Side-chain swaps in a minibinder against a Sphingobacterium heme oxygenase

The target was the biliverdin-producing heme oxygenase of Sphingobacterium.

Target sequence: MNNQILKQQTQGFHDKIEQIMHADLLFKNRFTREHYKQLITHSYRYITAVLPKVKDDWKDLSKLLLQKQQALLVDLKHLHVEEVSSSLAINATSSYYKLGMIYIVLGAMLGNKMILNKLKQYPEFEGYPFAYLSEHQEQLSSLWKDFQTLINSLDSGQLQEVIRGAKDGYLLFGQQ

Starting binder: RLRQSDFTEEDIRLMIESWREFFEGRGSDEFKRLVDEVEANISSPSVEELIFEVYYLIFNNAQ

The predicted pose of the binder on its target:
């Protein structure tokens, strides 16, 4: 219902992110350290920019984002990335617009688990912490279902704000 | 060390639901058959390879 509408209306933006991040190379065994670094860096910049804007509206979801941000710092340290500045401009207007910006992070959890399991097959990534891709893996199904329940509870005006925030979130994630 | 895959049956059912919902009316016969095969093997250790085949098809047919 609302989740189908949200997914359908944001899919084009999501497909562009997959293209920018070279998702097709993952299953051809051609995903590189630089592609992985790009994934971690883009994810860190996005979450770092979004977190202060959403934490007062969405406290519990913001705790999840903070945990993912800390996981990304572990990965950045392993990749020897000393400084990752976040300059993404966010002008969030409503709580449901902000929820849309959170959607692109939490909506990626199932895909992140797939990416993690595939990258574990790559000899070049042996010994990597994979902290971000592993974060919340054991709670994945309950977190995903809880988020879907939240989205399905929204009225049409609230849903349209979520869609607008998700589209802008995908654009901001890809700008980097 | 005990398993190669961390996909629970619950995770896999969420994947199947997502794939069928997104590709409703649009999936190839190969895609539909492969998703059915994932569901039929949901408890098998081999299900991870089938899941990767679905994603390979998704990512390479999008281009």
């Amino acid at each position: 219902m609302n989740n189908q509408i949200l997914k359908q209306q944001t899919q084009g933006f999501h497909d562009k992110i997959e293209q920018i991040m070279h998702a097709d190379l993952l299953f051809k065994n051609r995903f590189t350290r630089e592609h992985y670094k790009q994934l971690i860096t883009h994810s860190y910049r996005y979450i770092t920019a979004v977190l202060p804007k959403v934490k007062d509206d969405w406290k519990d979801l913001s705790k999840l984002l903070l945990q993912k941000q800390q996981a990304l710092l572990v990965d950045l340290k392993h990749l020897h990335v000393e400084e990752v500045s976040s300059s993404l401009a966010i002008n969030a207007t409503s709580s449901y617009y902000k929820l849309g910006m959170i959607y692109i992070v939490l909506g990626a959890m199932l895909g992140n688990k797939m990416i993690l399991n595939k990258l574990k097959q790559y000899p070049e990534f042996e010994g990597y912490p994979f902290a971000y891709l592993s974060e919340h893996q054991e709670q994945l199904s309950s977190l995903w279902k809880d988020f879907q329940t939240l989205i399905n509870s929204l009225d049409s005006g609230q849903l349209q704000e979520v869609i607008r925030g998700a589209k802008d979130g995908y654009l901001l994630f890809g700008q980097q | 060390r005990l398993r190669q895959s961390d996909f629970t049956e619950e995770d896999i059912r969420l994947m199947i639901e997502s794939w069928r919902e997104f590709f409703e009316g649009r999936g190839s016969d190969e895609f539909k058959r492969l998703v059915d095969e994932v569901e039929a093997n949901i408890s098998s250790p081999s299900v991870e390879e089938l899941i990767f085949e679905v994603y390979y098809l998704i990512f390479n047919n999008a281009q």

All structures and binding outcomes described here were computed predictions, not measurements.

The first variant, F52L, replaced a ring in the binder's third helix that rested against target Phe27, Met114, Asn117 and Lys118. It was a poorer predicted binder than the template, the best design so far and here the starting one. No reliable pose emerged, perhaps because leucine covers too little of this broad patch.

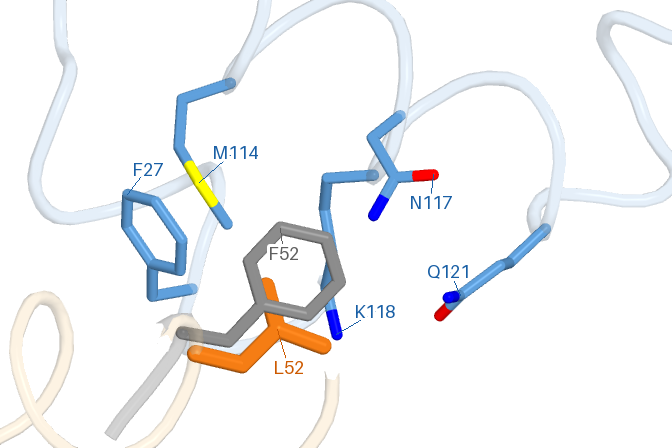
F52L beside target Phe27, Met114, Asn117 and Lys118, with the old side chain gray, the new one orange and target residues blue. Only one of the repeated predictions is pictured each time, with dashes for its possible hydrogen bonds; the discussion ignores those that don't recur across predictions.

E10Y+L14M altered the first helix, where Glu10 formed a salt bridge with target Lys145 and Leu14 contacted target Ser141, Trp144 and Lys145. The pair was predicted to diminish binding. Its placement was uncertain, and either the lost charge or the more flexible methionine could have been responsible.

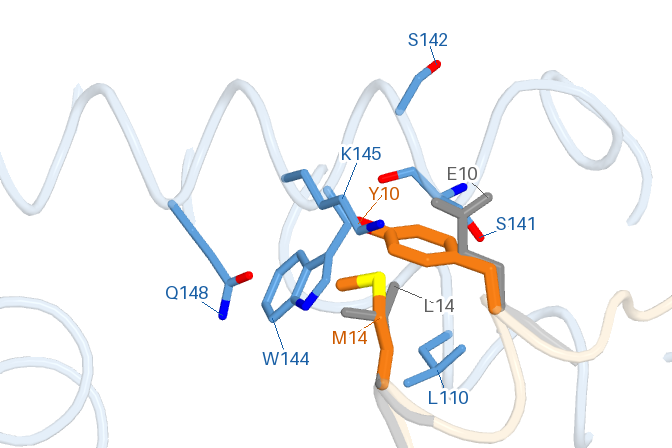
E10Y+L14M overlaid on the template's pose, near target Ser141, Trp144 and Lys145.

In F22L+Y55F, the outgoing Phe22 had touched target Lys7 and Gln11, and Tyr55 had touched target Phe27 and Met114. The result was a predicted loss. With no dependable pose, the effects of the smaller side chain and the missing hydroxyl could not be separated.

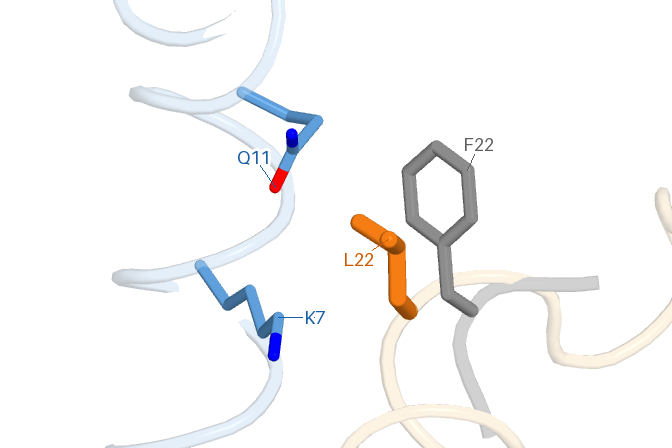
F22L with target Lys7 and Gln11.

E48W+F59L changed Glu48, which only grazed target Asn117 and Gln121, and Phe59, which lay against target Glu18, Ala23, Phe27 and Met114. This variant was expected to be a weaker binder and could not be placed confidently. Leucine may have underfilled the ring's site, though the bulky tryptophan could also have interfered.

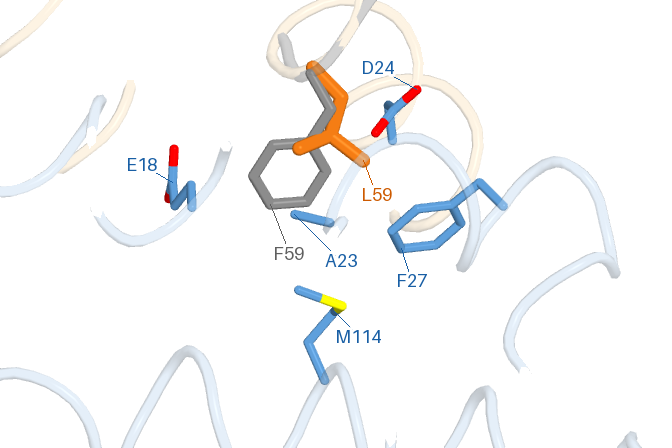
F59L overlaid on the template's pose, among target Glu18, Ala23, Phe27 and Met114.

S5T+F59V replaced the same ring along with Ser5, a loop residue just within reach of target Asn117. The swaps were predicted to be harmful, and the pose was again unresolved. Two losses involving smaller residues at position 59 suggested a need for the ring, although neither isolated it.

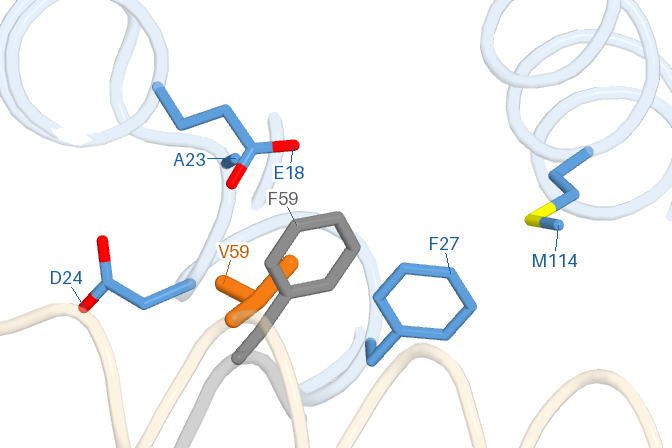
F59V among target Glu18, Ala23, Phe27 and Met114.

E10R+L14T returned to the glutamate paired with target Lys145 and the leucine against target Trp144. It was a poorer predicted binder. No firm pose was available, but arginine might repel the lysine, and threonine offers less nonpolar surface than leucine.

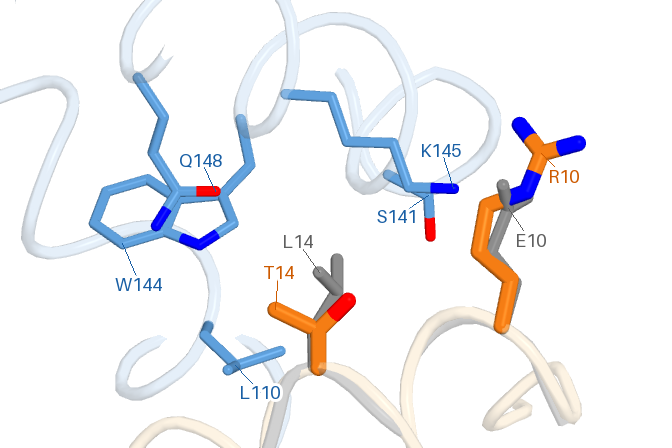
E10R+L14T overlaid on the template's pose, near target Ser141, Trp144 and Lys145.

F7L+Y56Q exchanged Phe7, which nestled against target Lys113, Met114 and Asn117, and Tyr56, which met target Phe27. Binding was predicted to diminish. The binder had no well-defined position, plausibly because it had given up aromatic packing at one or both sites.

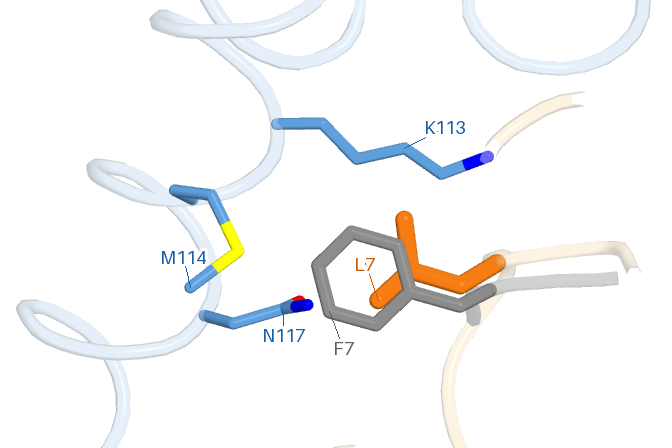
F7L with target Lys113, Met114 and Asn117.

L14F+Y55E changed the leucine beside target Trp144 and the tyrosine on target Phe27 and Met114. This was a predicted loss, with an uncertain pose. A carboxylate would probably suit that nonpolar surface poorly, and phenylalanine may have been too large at position 14.

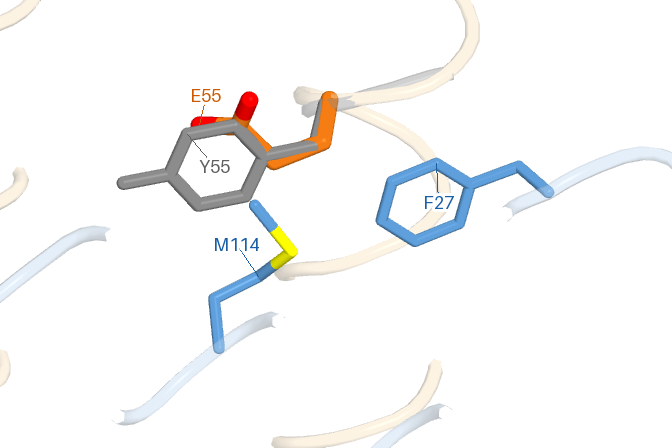
Y55E overlaid on the template's pose, beside target Phe27 and Met114.

F22R replaced the ring lying against target Lys7 and Gln11. It was predicted to boost binding greatly and became the template. Arg22 kept the contact with Gln11 and formed salt bridges with target Asp15 and Glu18, while binder Glu21 came to rest on target Lys7. The long, positive side chain apparently exploited an acidic patch that neither phenylalanine nor leucine could pair with.

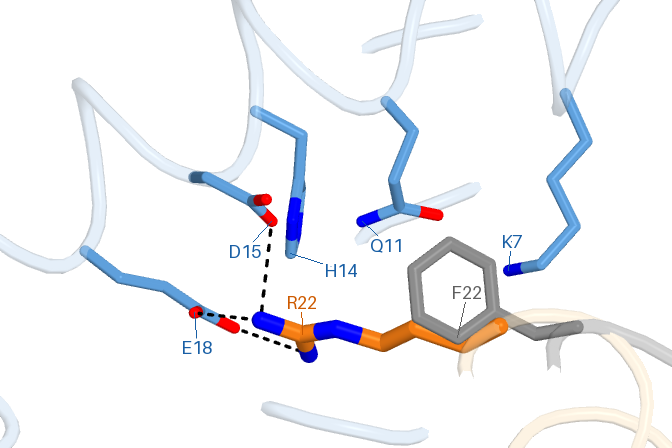
F22R with target Lys7, Gln11, Asp15 and Glu18.

S18E replaced a serine that hydrogen-bonded to target Lys7. The swap was predicted to be harmless but no improvement, and the template stood. The glutamate leaned on Lys7 and formed a salt bridge with it, and binder Phe59 gained contact with target Asp24. Trading one polar link to the lysine for another probably added little.

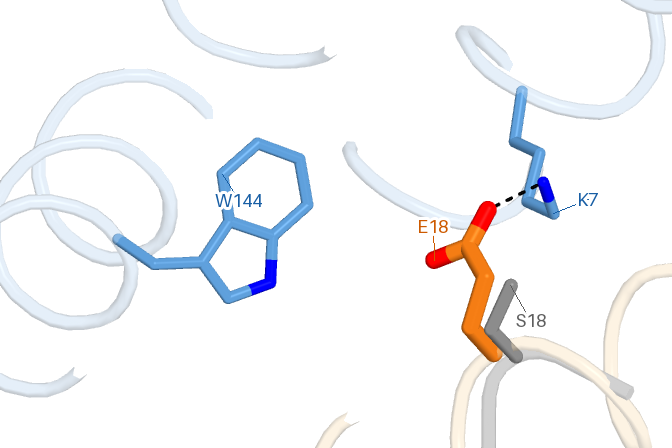
S18E with target Lys7 and Trp144.

D11E+A62R involved Asp11, which formed a salt bridge with target Lys113 and a hydrogen bond with target Ser141, and Ala62, which had no lasting target contact. The variant was a better predicted binder, and both swaps entered the template. The binder's new Glu11 kept the salt bridge and reached target Leu110 but lost the hydrogen bond. Arg62 joined Arg22 in pairing with target Asp15 and Glu18. Either swap could have contributed.

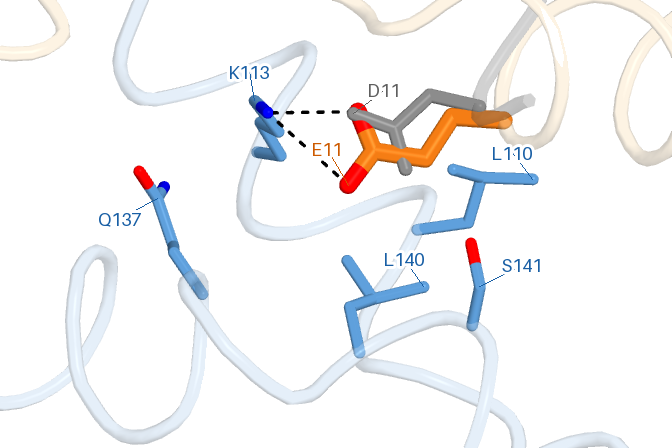
D11E with target Leu110, Lys113 and Ser141.

D6G+S18E changed Asp6, whose backbone hydrogen-bonded to target Lys113, and the serine bonded to target Lys7. Predicted binding was about the same, so neither was kept. Gly6 made backbone hydrogen bonds to target Lys113 and Asn117, and the new glutamate paired with Lys7 and touched target Trp144. Binder Glu49 and Phe52 reached target Gln121, while binder Glu21 left Lys7. These added contacts brought no evident benefit.

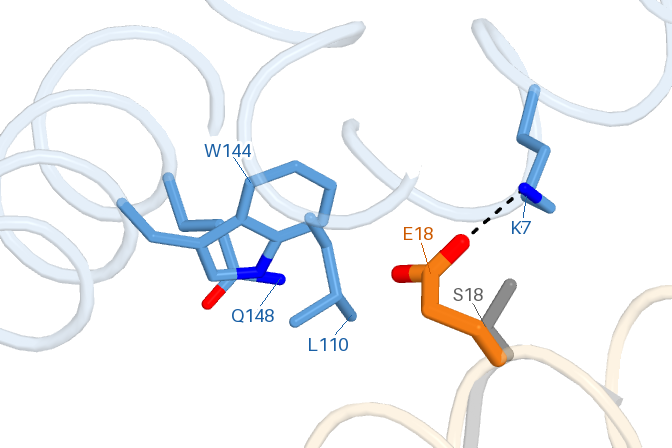
S18E with target Lys7 and Trp144.

E11Q+L14F replaced the glutamate that touched target Leu110 and paired with Lys113, and the leucine against target Ser141 and Trp144. The pair was expected to be a far weaker binder. The glutamine held Lys113 by a hydrogen bond instead of a salt bridge, and Phe14 lay on Leu110 and Trp144. Binder Glu10 lost its packing against target Ser141 and Lys145, and binder Phe7 traded target Asn117 for Leu110, while binder Glu48 picked up Asn117. The lost charge, a helix nudged by the larger ring, or both may explain the drop.

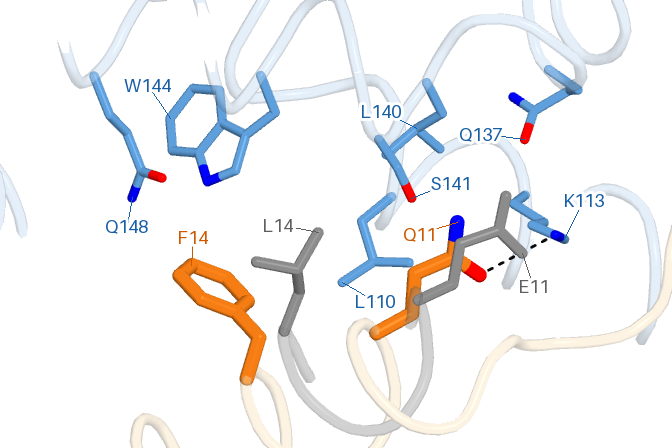
E11Q+L14F with target Leu110, Lys113, Ser141 and Trp144.

D6G alone removed the side chain of the loop residue bonded to target Lys113. It was predicted to be neutral and was not retained. Gly6 preserved that backbone bond and added one to target Asn117, suggesting that this position worked mainly through its main chain.

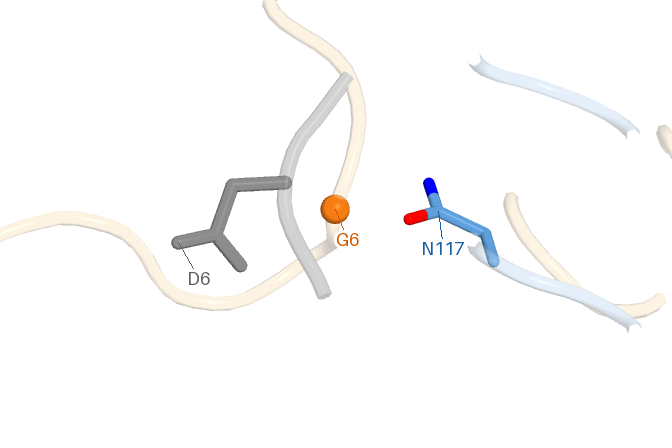
D6G with target Asn117.

R3K+N60Q changed Arg3, which sat near the like charge of target Lys113, and Asn60, which hydrogen-bonded to target Lys28. There was no clear predicted gain or loss, and the template remained. Lys3 made no persistent contact, and Gln60 only brushed target Asp24 and Lys28. Relief of repulsion may have offset the lost bond, or both may have mattered little.

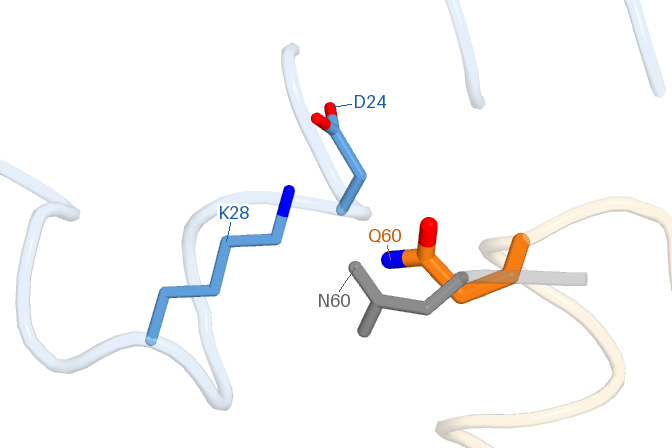
N60Q with target Asp24 and Lys28.

E11D+E24K shortened the glutamate on target Leu110 and Lys113 and reversed the charge of binder Glu24, which had no stable target contact. The pair was predicted to be harmless but was not adopted. Asp11 kept the Lys113 salt bridge and regained the bond to target Ser141, binder Glu10 lost its salt bridge to target Lys145, and Lys24 stayed uninvolved. Since either acid seemed to serve at position 11, Arg62 was the likelier source of the earlier predicted gain, though it was never tested alone.

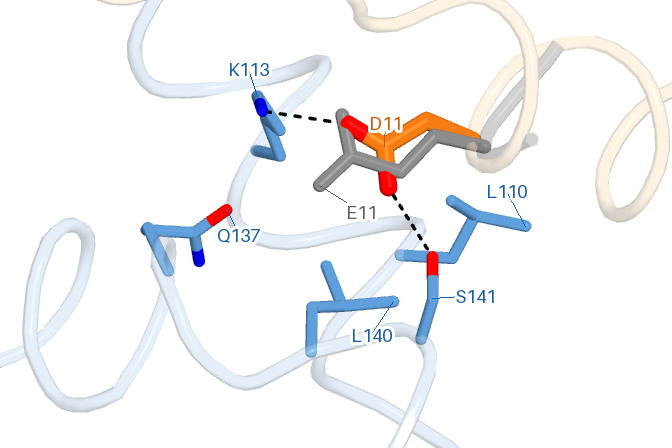
E11D with target Leu110, Lys113 and Ser141.

The best design was F22R+D11E+A62R, a far better predicted binder than the starting one, with a confidently modelled interface.

Final binder: RLRQSDFTEEEIRLMIESWRERFEGRGSDEFKRLVDEVEANISSPSVEELIFEVYYLIFNNRQ

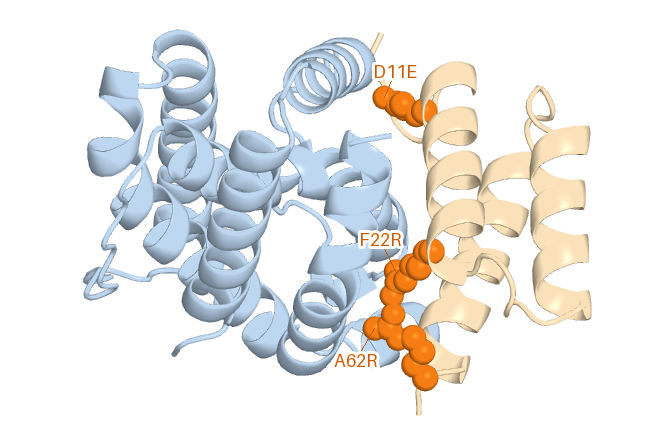
The final complex, with the target pale blue, the binder pale orange and the side chains that differ from the start as orange spheres.

The predictions favored positive charge facing target Asp15 and Glu18, supplied by arginine at binder position 22 and probably at 62, and an acid at position 11 facing target Lys113. They also favored keeping the binder's aromatic residues Phe7, Phe52, Tyr55, Tyr56 and Phe59 over the surface around target Phe27 and Met114, along with Leu14 against target Trp144 and Glu10 near target Lys145. Of these retained residues, only Phe52 was tested singly. Positions 3, 6, 18, 24 and 60 tolerated the swaps tried. The changes to avoid, on these predictions, were smaller or charged replacements for those aromatic residues, and variants that altered Leu14 while removing a neighboring acid.